A tyrosine in a loop of the target, an MqsR family toxin of a type II toxin-antitoxin system from Clostridiaceae, offers a binder both a ring to pack against and a hydroxyl for hydrogen bonding.

The target sequence is: MITGSWIEDPESVEAFLVEMKNRIQDSYENVKIIKRMRSEDKTFNFQVQYGLTHEIICKELLKLDISNYCYTDNDYDSKRGGVVWIFGQTLIYPGIYSYPEVYIKLKLNSKVICLSFHEKEYPLEYPYN

The starting binder is a nanobody (VHH): QVQLVESGGGLVQPGGSLRLSCAASGSPVSRYTMGWYRQAPGEQRESVASMSILGVIDYADSVKGRFTISRDNAKNTVALQMNSLKPEDTAVYYCHALRRRRSSLDEYWGQGTQVTVSS

A model of the two together, with the target as the first chain:
Amino acid sequence: MITGSWIEDPESVEAFLVEMKNRIQDSYENVKIIKRMRSEDKTFNFQVQYGLTHEIICKELLKLDISNYCYTDNDYDSKRGGVVWIFGQTLIYPGIYSYPEVYIKLKLNSKVICLSFHEKEYPLEYPYN
Amino acid sequence: QVQLVESGGGLVQPGGSLRLSCAASGSPVSRYTMGWYRQAPGEQRESVASMSILGVIDYADSVKGRFTISRDNAKNTVALQMNSLKPEDTAVYYCHALRRRRSSLDEYWGQGTQVTVSS
Repeated sequence: MITGSWIEDPESVEAFLVEMKNRIQDSYENVKIIKRMRSEDKTFNFQVQYGLTHEIICKELLKLDISNYCYTDNDYDSKRGGVVWIFGQTLIYPGIYSYPEVYIKLKLNSKVICLSFHEKEYPLEYPYN
Repeated sequence: QVQLVESGGGLVQPGGSLRLSCAASGSPVSRYTMGWYRQAPGEQRESVASMSILGVIDYADSVKGRFTISRDNAKNTVALQMNSLKPEDTAVYYCHALRRRRSSLDEYWGQGTQVTVSS
């Protein structure tokens, strides 16, 4: 039996969203999109495929609300630990007509760390939708 | 189910302005990502402008600075103010509503209104 992820209560999800948006609204420079050193960087490839600039990604994060929340998980890739927050977003943007469902993985410290922003690879569940 | 009805299209000279309106019934526009699309003969339908539930707005590069999308929750309408119109803006303009549900997308289209920009 294996489980690492959980569903945070609505108040915790709302608090995360408020803190995230405060940082983004202060400056888009507060969003850091993490580069992966694997053979394929899914977020980078997704950005190239759809022409997604840093500004567009920041605006997409500002569109998130509690209905986009999927789950919370431990940050297994970080020596410092912490938690990651997973959201899903239907991408509605000029020039994009397939309505891709985007997997968004975020971590919050002094900045908004965007660990993933790419098309889902598995169905997403939305507990508060 | 949601019904969307566009109005305000017409013939206008280059440099002119038009204001399109989309009246919605069956559900509040505030529950949807609302948008405007256009389609010229022989071309793919393209997104022109959209507004999220939270009021975040996106425009196609070809219309930025010339077009403005707005929402009136009290009247249950969405509008597109089109200024500095060009012949390239000639198309049928469609109102669009989209809402992501638990496991599906609800998508609604209007029947369109013709905008013609010509001398």

All structures and binding effects here are predicted by computation, and none is measured. Numbering is sequential along each chain, with no antibody scheme applied.

That tyrosine, Tyr99, meets His96, Leu98, Leu105 and Glu107 of the binder's CDR3 loop, while CDR2 lies against a target helix bearing Lys59, Leu62 and Lys63. Each candidate is built from, and compared with, the best design so far, called the parent sequence.

The first candidate combines R100Q and L105I in CDR3, and predicted binding is far weaker. In the parent, Arg100 makes a backbone hydrogen bond with target Asn129, and Leu105 rests on target Thr90 and Tyr99. The candidate yields no reliable model of the complex, and the effect of lost charge cannot be separated from that of altered branching.

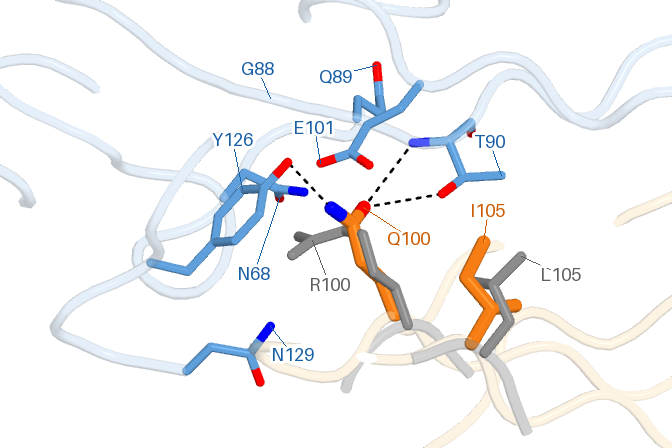
R100Q and L105I near target Thr90, Glu101 and Asn129, with old side chains gray, new ones orange and target residues blue. Dashes in these pictures mark polar contacts in a single prediction; the text goes by what most predictions agree on, which may be fewer bonds.

The CDR2 replacement L54V is predicted to boost binding. Leucine touches target Lys63, whereas valine meets both Lys63 and Asp65, so a shorter, beta-branched side chain may fit the end of the helix better. Elsewhere, binder Arg100 gains contact with target Glu101. Val54 enters the parent sequence.

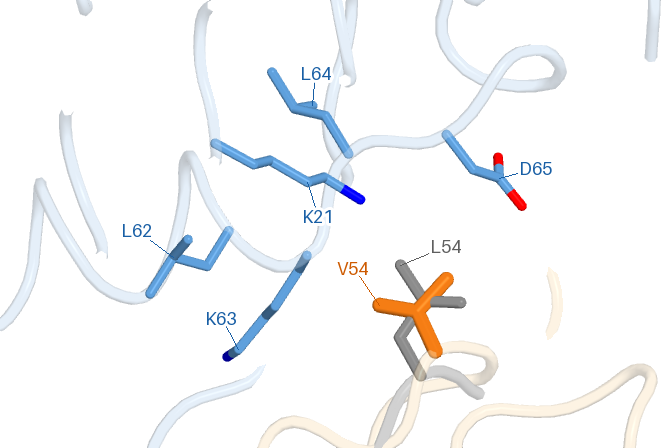
L54V beside target Leu62, Lys63 and Asp65.

With S52R, also in CDR2, predicted binding is much weaker. The small serine lies against target Lys63, and the arginine variant cannot be placed with confidence. A long cation beside a lysine probably brings both crowding and repulsion. Ser52 stays.

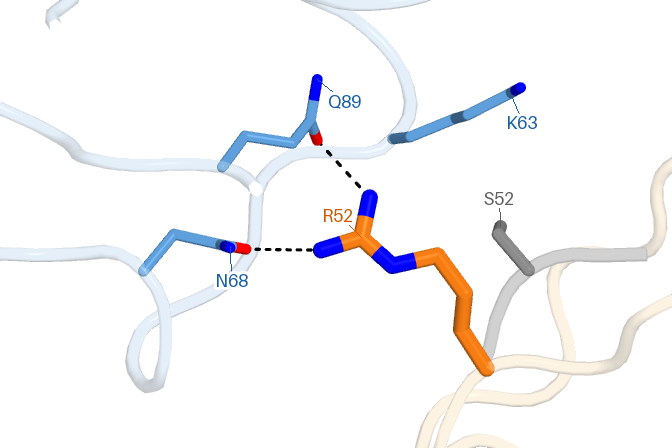
S52R near target Lys63, Asn68 and Gln89.

V54A is predicted to diminish binding. Alanine keeps valine's contact with target Lys63 but no longer reaches Asp65, suggesting that a lone methyl group underfills this spot. The parent sequence retains valine.

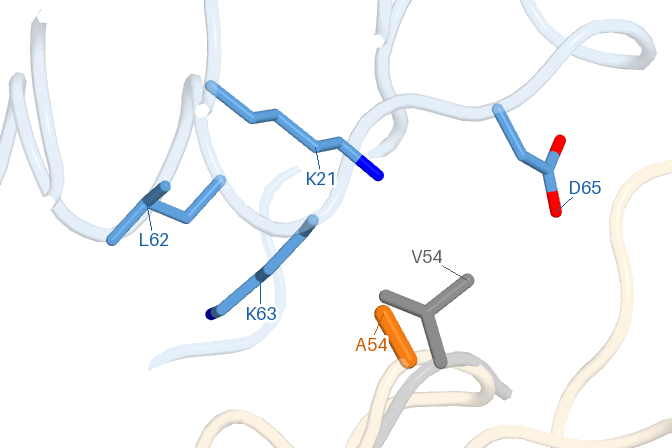
V54A beside target Lys63 and Asp65.

Pairing Y59N in CDR2 with L98K in CDR3 makes predicted binding far weaker. Binder Tyr59 only grazes target Pro94, but Leu98 sits against target Ile92 and Tyr99. Burying a charge on that largely nonpolar surface is a plausible cause, although the replacements are not isolated and no dependable structure emerges.

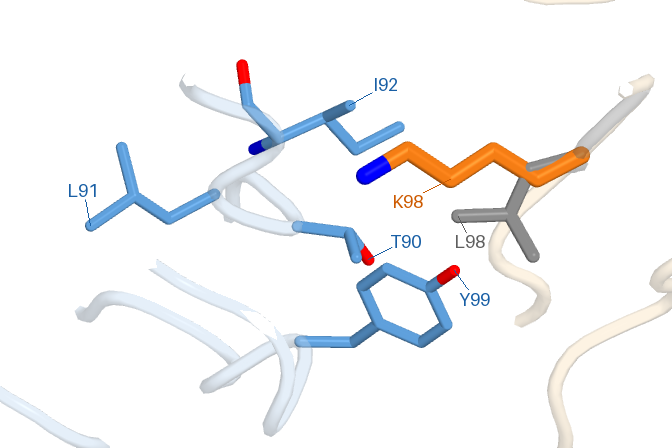
L98K, laid onto the parent's pose, near target Ile92 and Tyr99.

D58G in CDR2 and L105P in CDR3 together are predicted to diminish binding sharply. Asp58 forms salt bridges with target Lys59 and Lys63 and touches Tyr93 and Pro94, while Leu105 leans on target Tyr99. Glycine removes the carboxylate, and proline constrains the backbone. Either could be responsible, and the new contacts are uncertain.

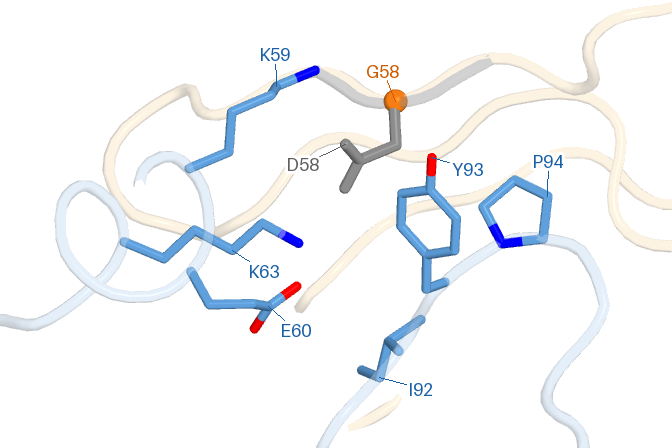
D58G, laid onto the parent's pose, among target Lys59, Lys63, Tyr93 and Pro94.

For the CDR2 pair V56D and D58G, predicted binding is far weaker, with no trustworthy bound arrangement. Binder Val56 normally nestles against target Lys59, Leu62 and Lys63. The candidate preserves net charge, but an acid at position 56 apparently cannot stand in for the salt bridges of Asp58, and it may also spoil a nonpolar contact.

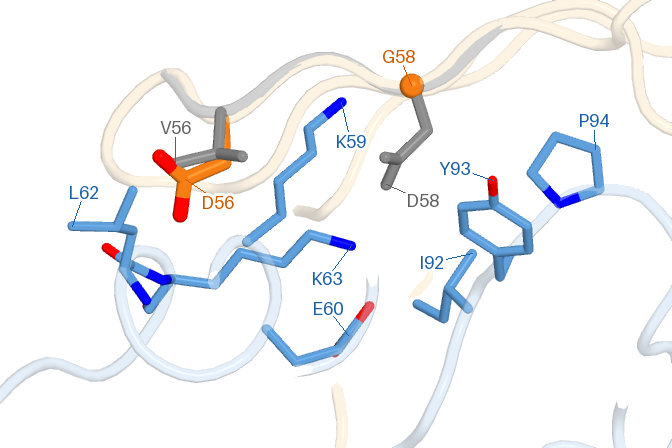
V56D and D58G, laid onto the parent's pose, along target Lys59, Leu62 and Lys63.

L98I in CDR3 gives stronger predicted binding. Both isomers touch target Ile92 and Tyr99, so the contacts do not explain the gain. Branching closer to the backbone may simply match the surface better. Ile98 joins Val54 in the parent sequence.

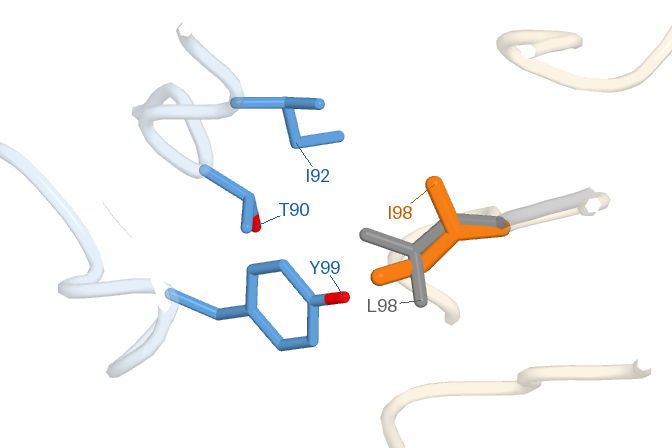
L98I beside target Thr90, Ile92 and Tyr99.

A candidate carrying V54A and D58K is predicted to diminish binding greatly, and its placement is unresolved. Alanine at 54 is already unfavorable alone, where it loses target Asp65. Lysine at 58 puts a positive charge where aspartate pairs with target Lys59 and Lys63, and the likely repulsion may outweigh any attraction to nearby target Glu60.

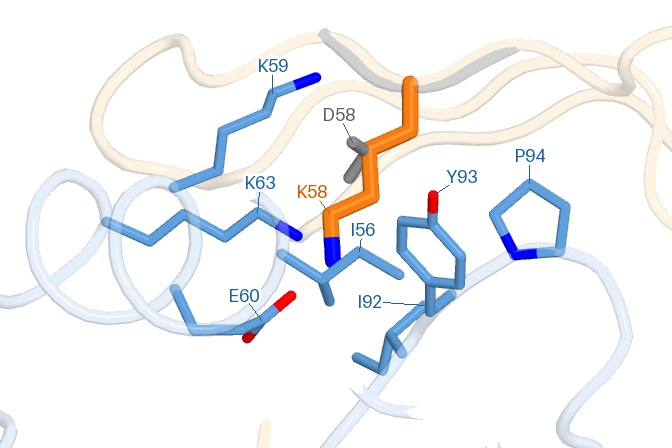
D58K, laid onto the parent's pose, near target Lys59, Glu60 and Lys63.

When S52Y accompanies V54K, predicted binding is much weaker. Both original residues adjoin target Lys63, and Val54 also meets Asp65. The new lysine could in principle pair with that aspartate, but no convincing complex forms in the model. Aromatic bulk, positive charge beside Lys63, or both may be at fault.

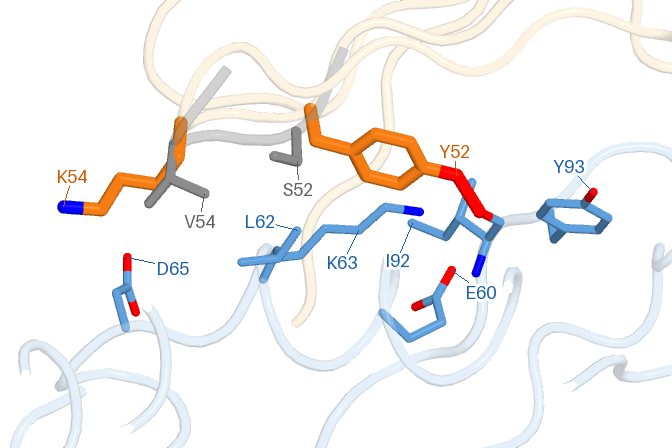
S52Y and V54K around target Lys63, Asp65 and Ile92.

The CDR3 replacements R102Q and S104G are predicted to boost binding. Arg102 hydrogen-bonds to the backbone of target Pro127. Gln102 instead bonds to the backbone of Leu124 and Tyr126, and both bonds to and lies against Glu125. An amide can donate and accept hydrogen bonds, which may suit this target loop.

Position 104 has no lasting target contact before or after, though glycine may help CDR3 adjust, so neither replacement earns sole credit. Binder Leu105 also gains contact with target Thr90, while binder Ile53 loses target Asp65. Both replacements pass into the parent sequence.

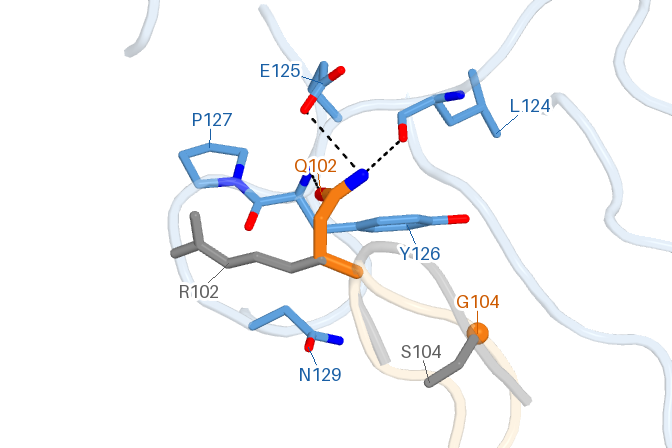
R102Q and S104G near target Leu124, Glu125, Tyr126 and Pro127.

Combining S50G and I57L in CDR2 leaves predicted binding far weaker. Ser50 merely brushes target Ile92, and Ile57 makes a backbone hydrogen bond with target Lys59 that leucine could in principle keep. These contacts do not account for so large a loss. A change in local backbone shape is possible, but there is no reliable structure to show it.

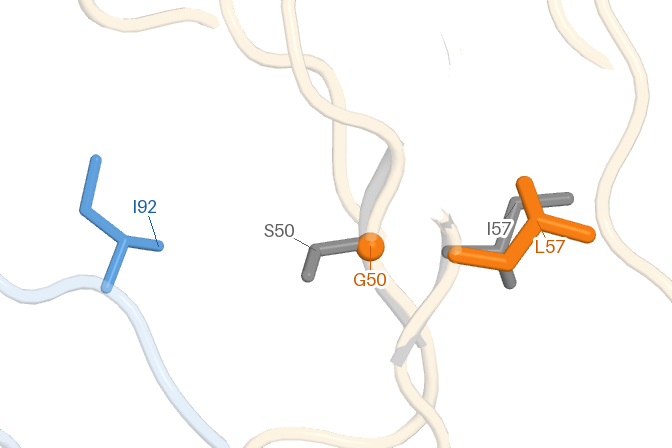
S50G and I57L, laid onto the parent's pose, with target Ile92.

After V56I, predicted binding is essentially unchanged. Isoleucine covers target Lys59, Leu62 and Lys63 just as valine does, so the extra carbon seems tolerated without adding much. The parent sequence keeps Val56.

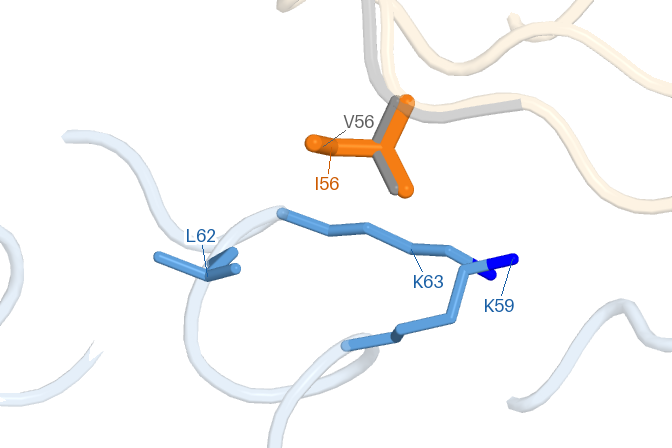
V56I against target Lys59, Leu62 and Lys63.

R100P in CDR3 is predicted to diminish binding. In the current parent, Arg100 forms a salt bridge with target Glu101, hydrogen-bonds to Thr90, rests on Tyr126 and makes a backbone hydrogen bond with Asn129. Proline only touches Thr90. Other binder contacts also lapse: Val54 with target Asp65, Leu105 with Thr90, and the His96 hydrogen bond to Tyr99. The disturbance thus appears to spread across the interface.

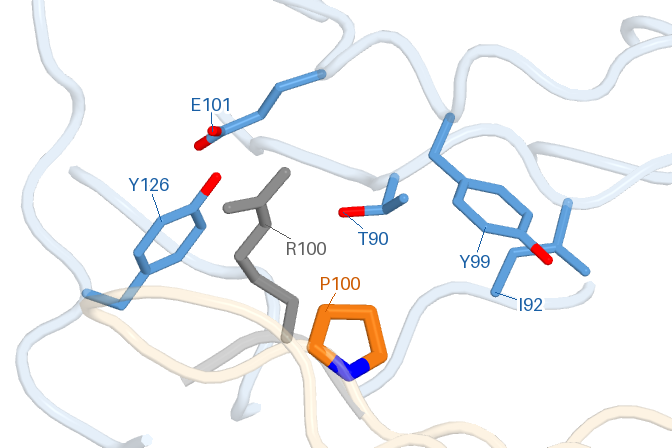
R100P near target Thr90, Glu101 and Tyr126.

With S52F in CDR2 and E107Y in CDR3, predicted binding is far weaker. Phe52 keeps serine's contact with target Lys63 and adds Ile92, but binder Val56 parts from target Lys59 and Leu62, and Ile57 loses its backbone bond to Lys59. The ring may be prying CDR2 off the helix. Meanwhile, Tyr107 loses the hydrogen bond and packing that glutamate has with target Tyr99, so either replacement could contribute.

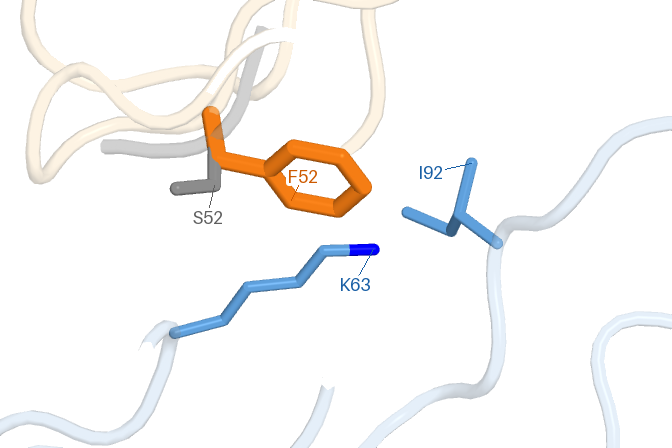
S52F beside target Lys63 and Ile92.

The best design carries L54V, L98I, R102Q and S104G. Its interface is confidently modelled, and its predicted binding is far stronger than that of the starting nanobody.

Its sequence is: QVQLVESGGGLVQPGGSLRLSCAASGSPVSRYTMGWYRQAPGEQRESVASMSIVGVIDYADSVKGRFTISRDNAKNTVALQMNSLKPEDTAVYYCHAIRRRQSGLDEYWGQGTQVTVSS

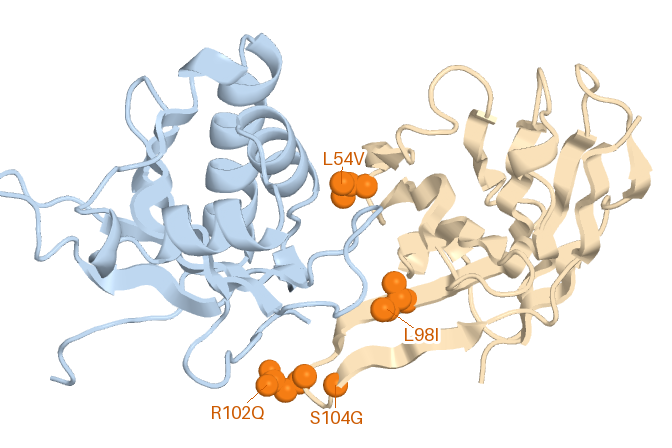
The final complex, with the target pale blue, the binder pale orange and the side chains changed by L54V, L98I, R102Q and S104G as orange spheres.

Along the target helix, the predictions favor compact binder side chains and a well-placed acid: serine at 52, valine at 54, valine or isoleucine at 56, and aspartate at 58 to pair with target Lys59 and Lys63. Around target Ile92 and Tyr99, they favor isoleucine at binder position 98, with Leu105 supplying further packing and His96 and Glu107 supplying hydrogen bonds. Framework Tyr37 and Ser47, never varied, engage the same target loop. Toward the target's C-terminus, they favor binder Arg100, which also pairs with target Glu101, and Gln102 together with Gly104.

The predictions argue against bulk or positive charge at binder position 52, alanine at 54 and proline at 100. On the less direct evidence of paired replacements, they also discourage removing the acids at 58 and 107, placing charge at 54, 56 or 98, and disturbing Ser50, Ile57 or Leu105.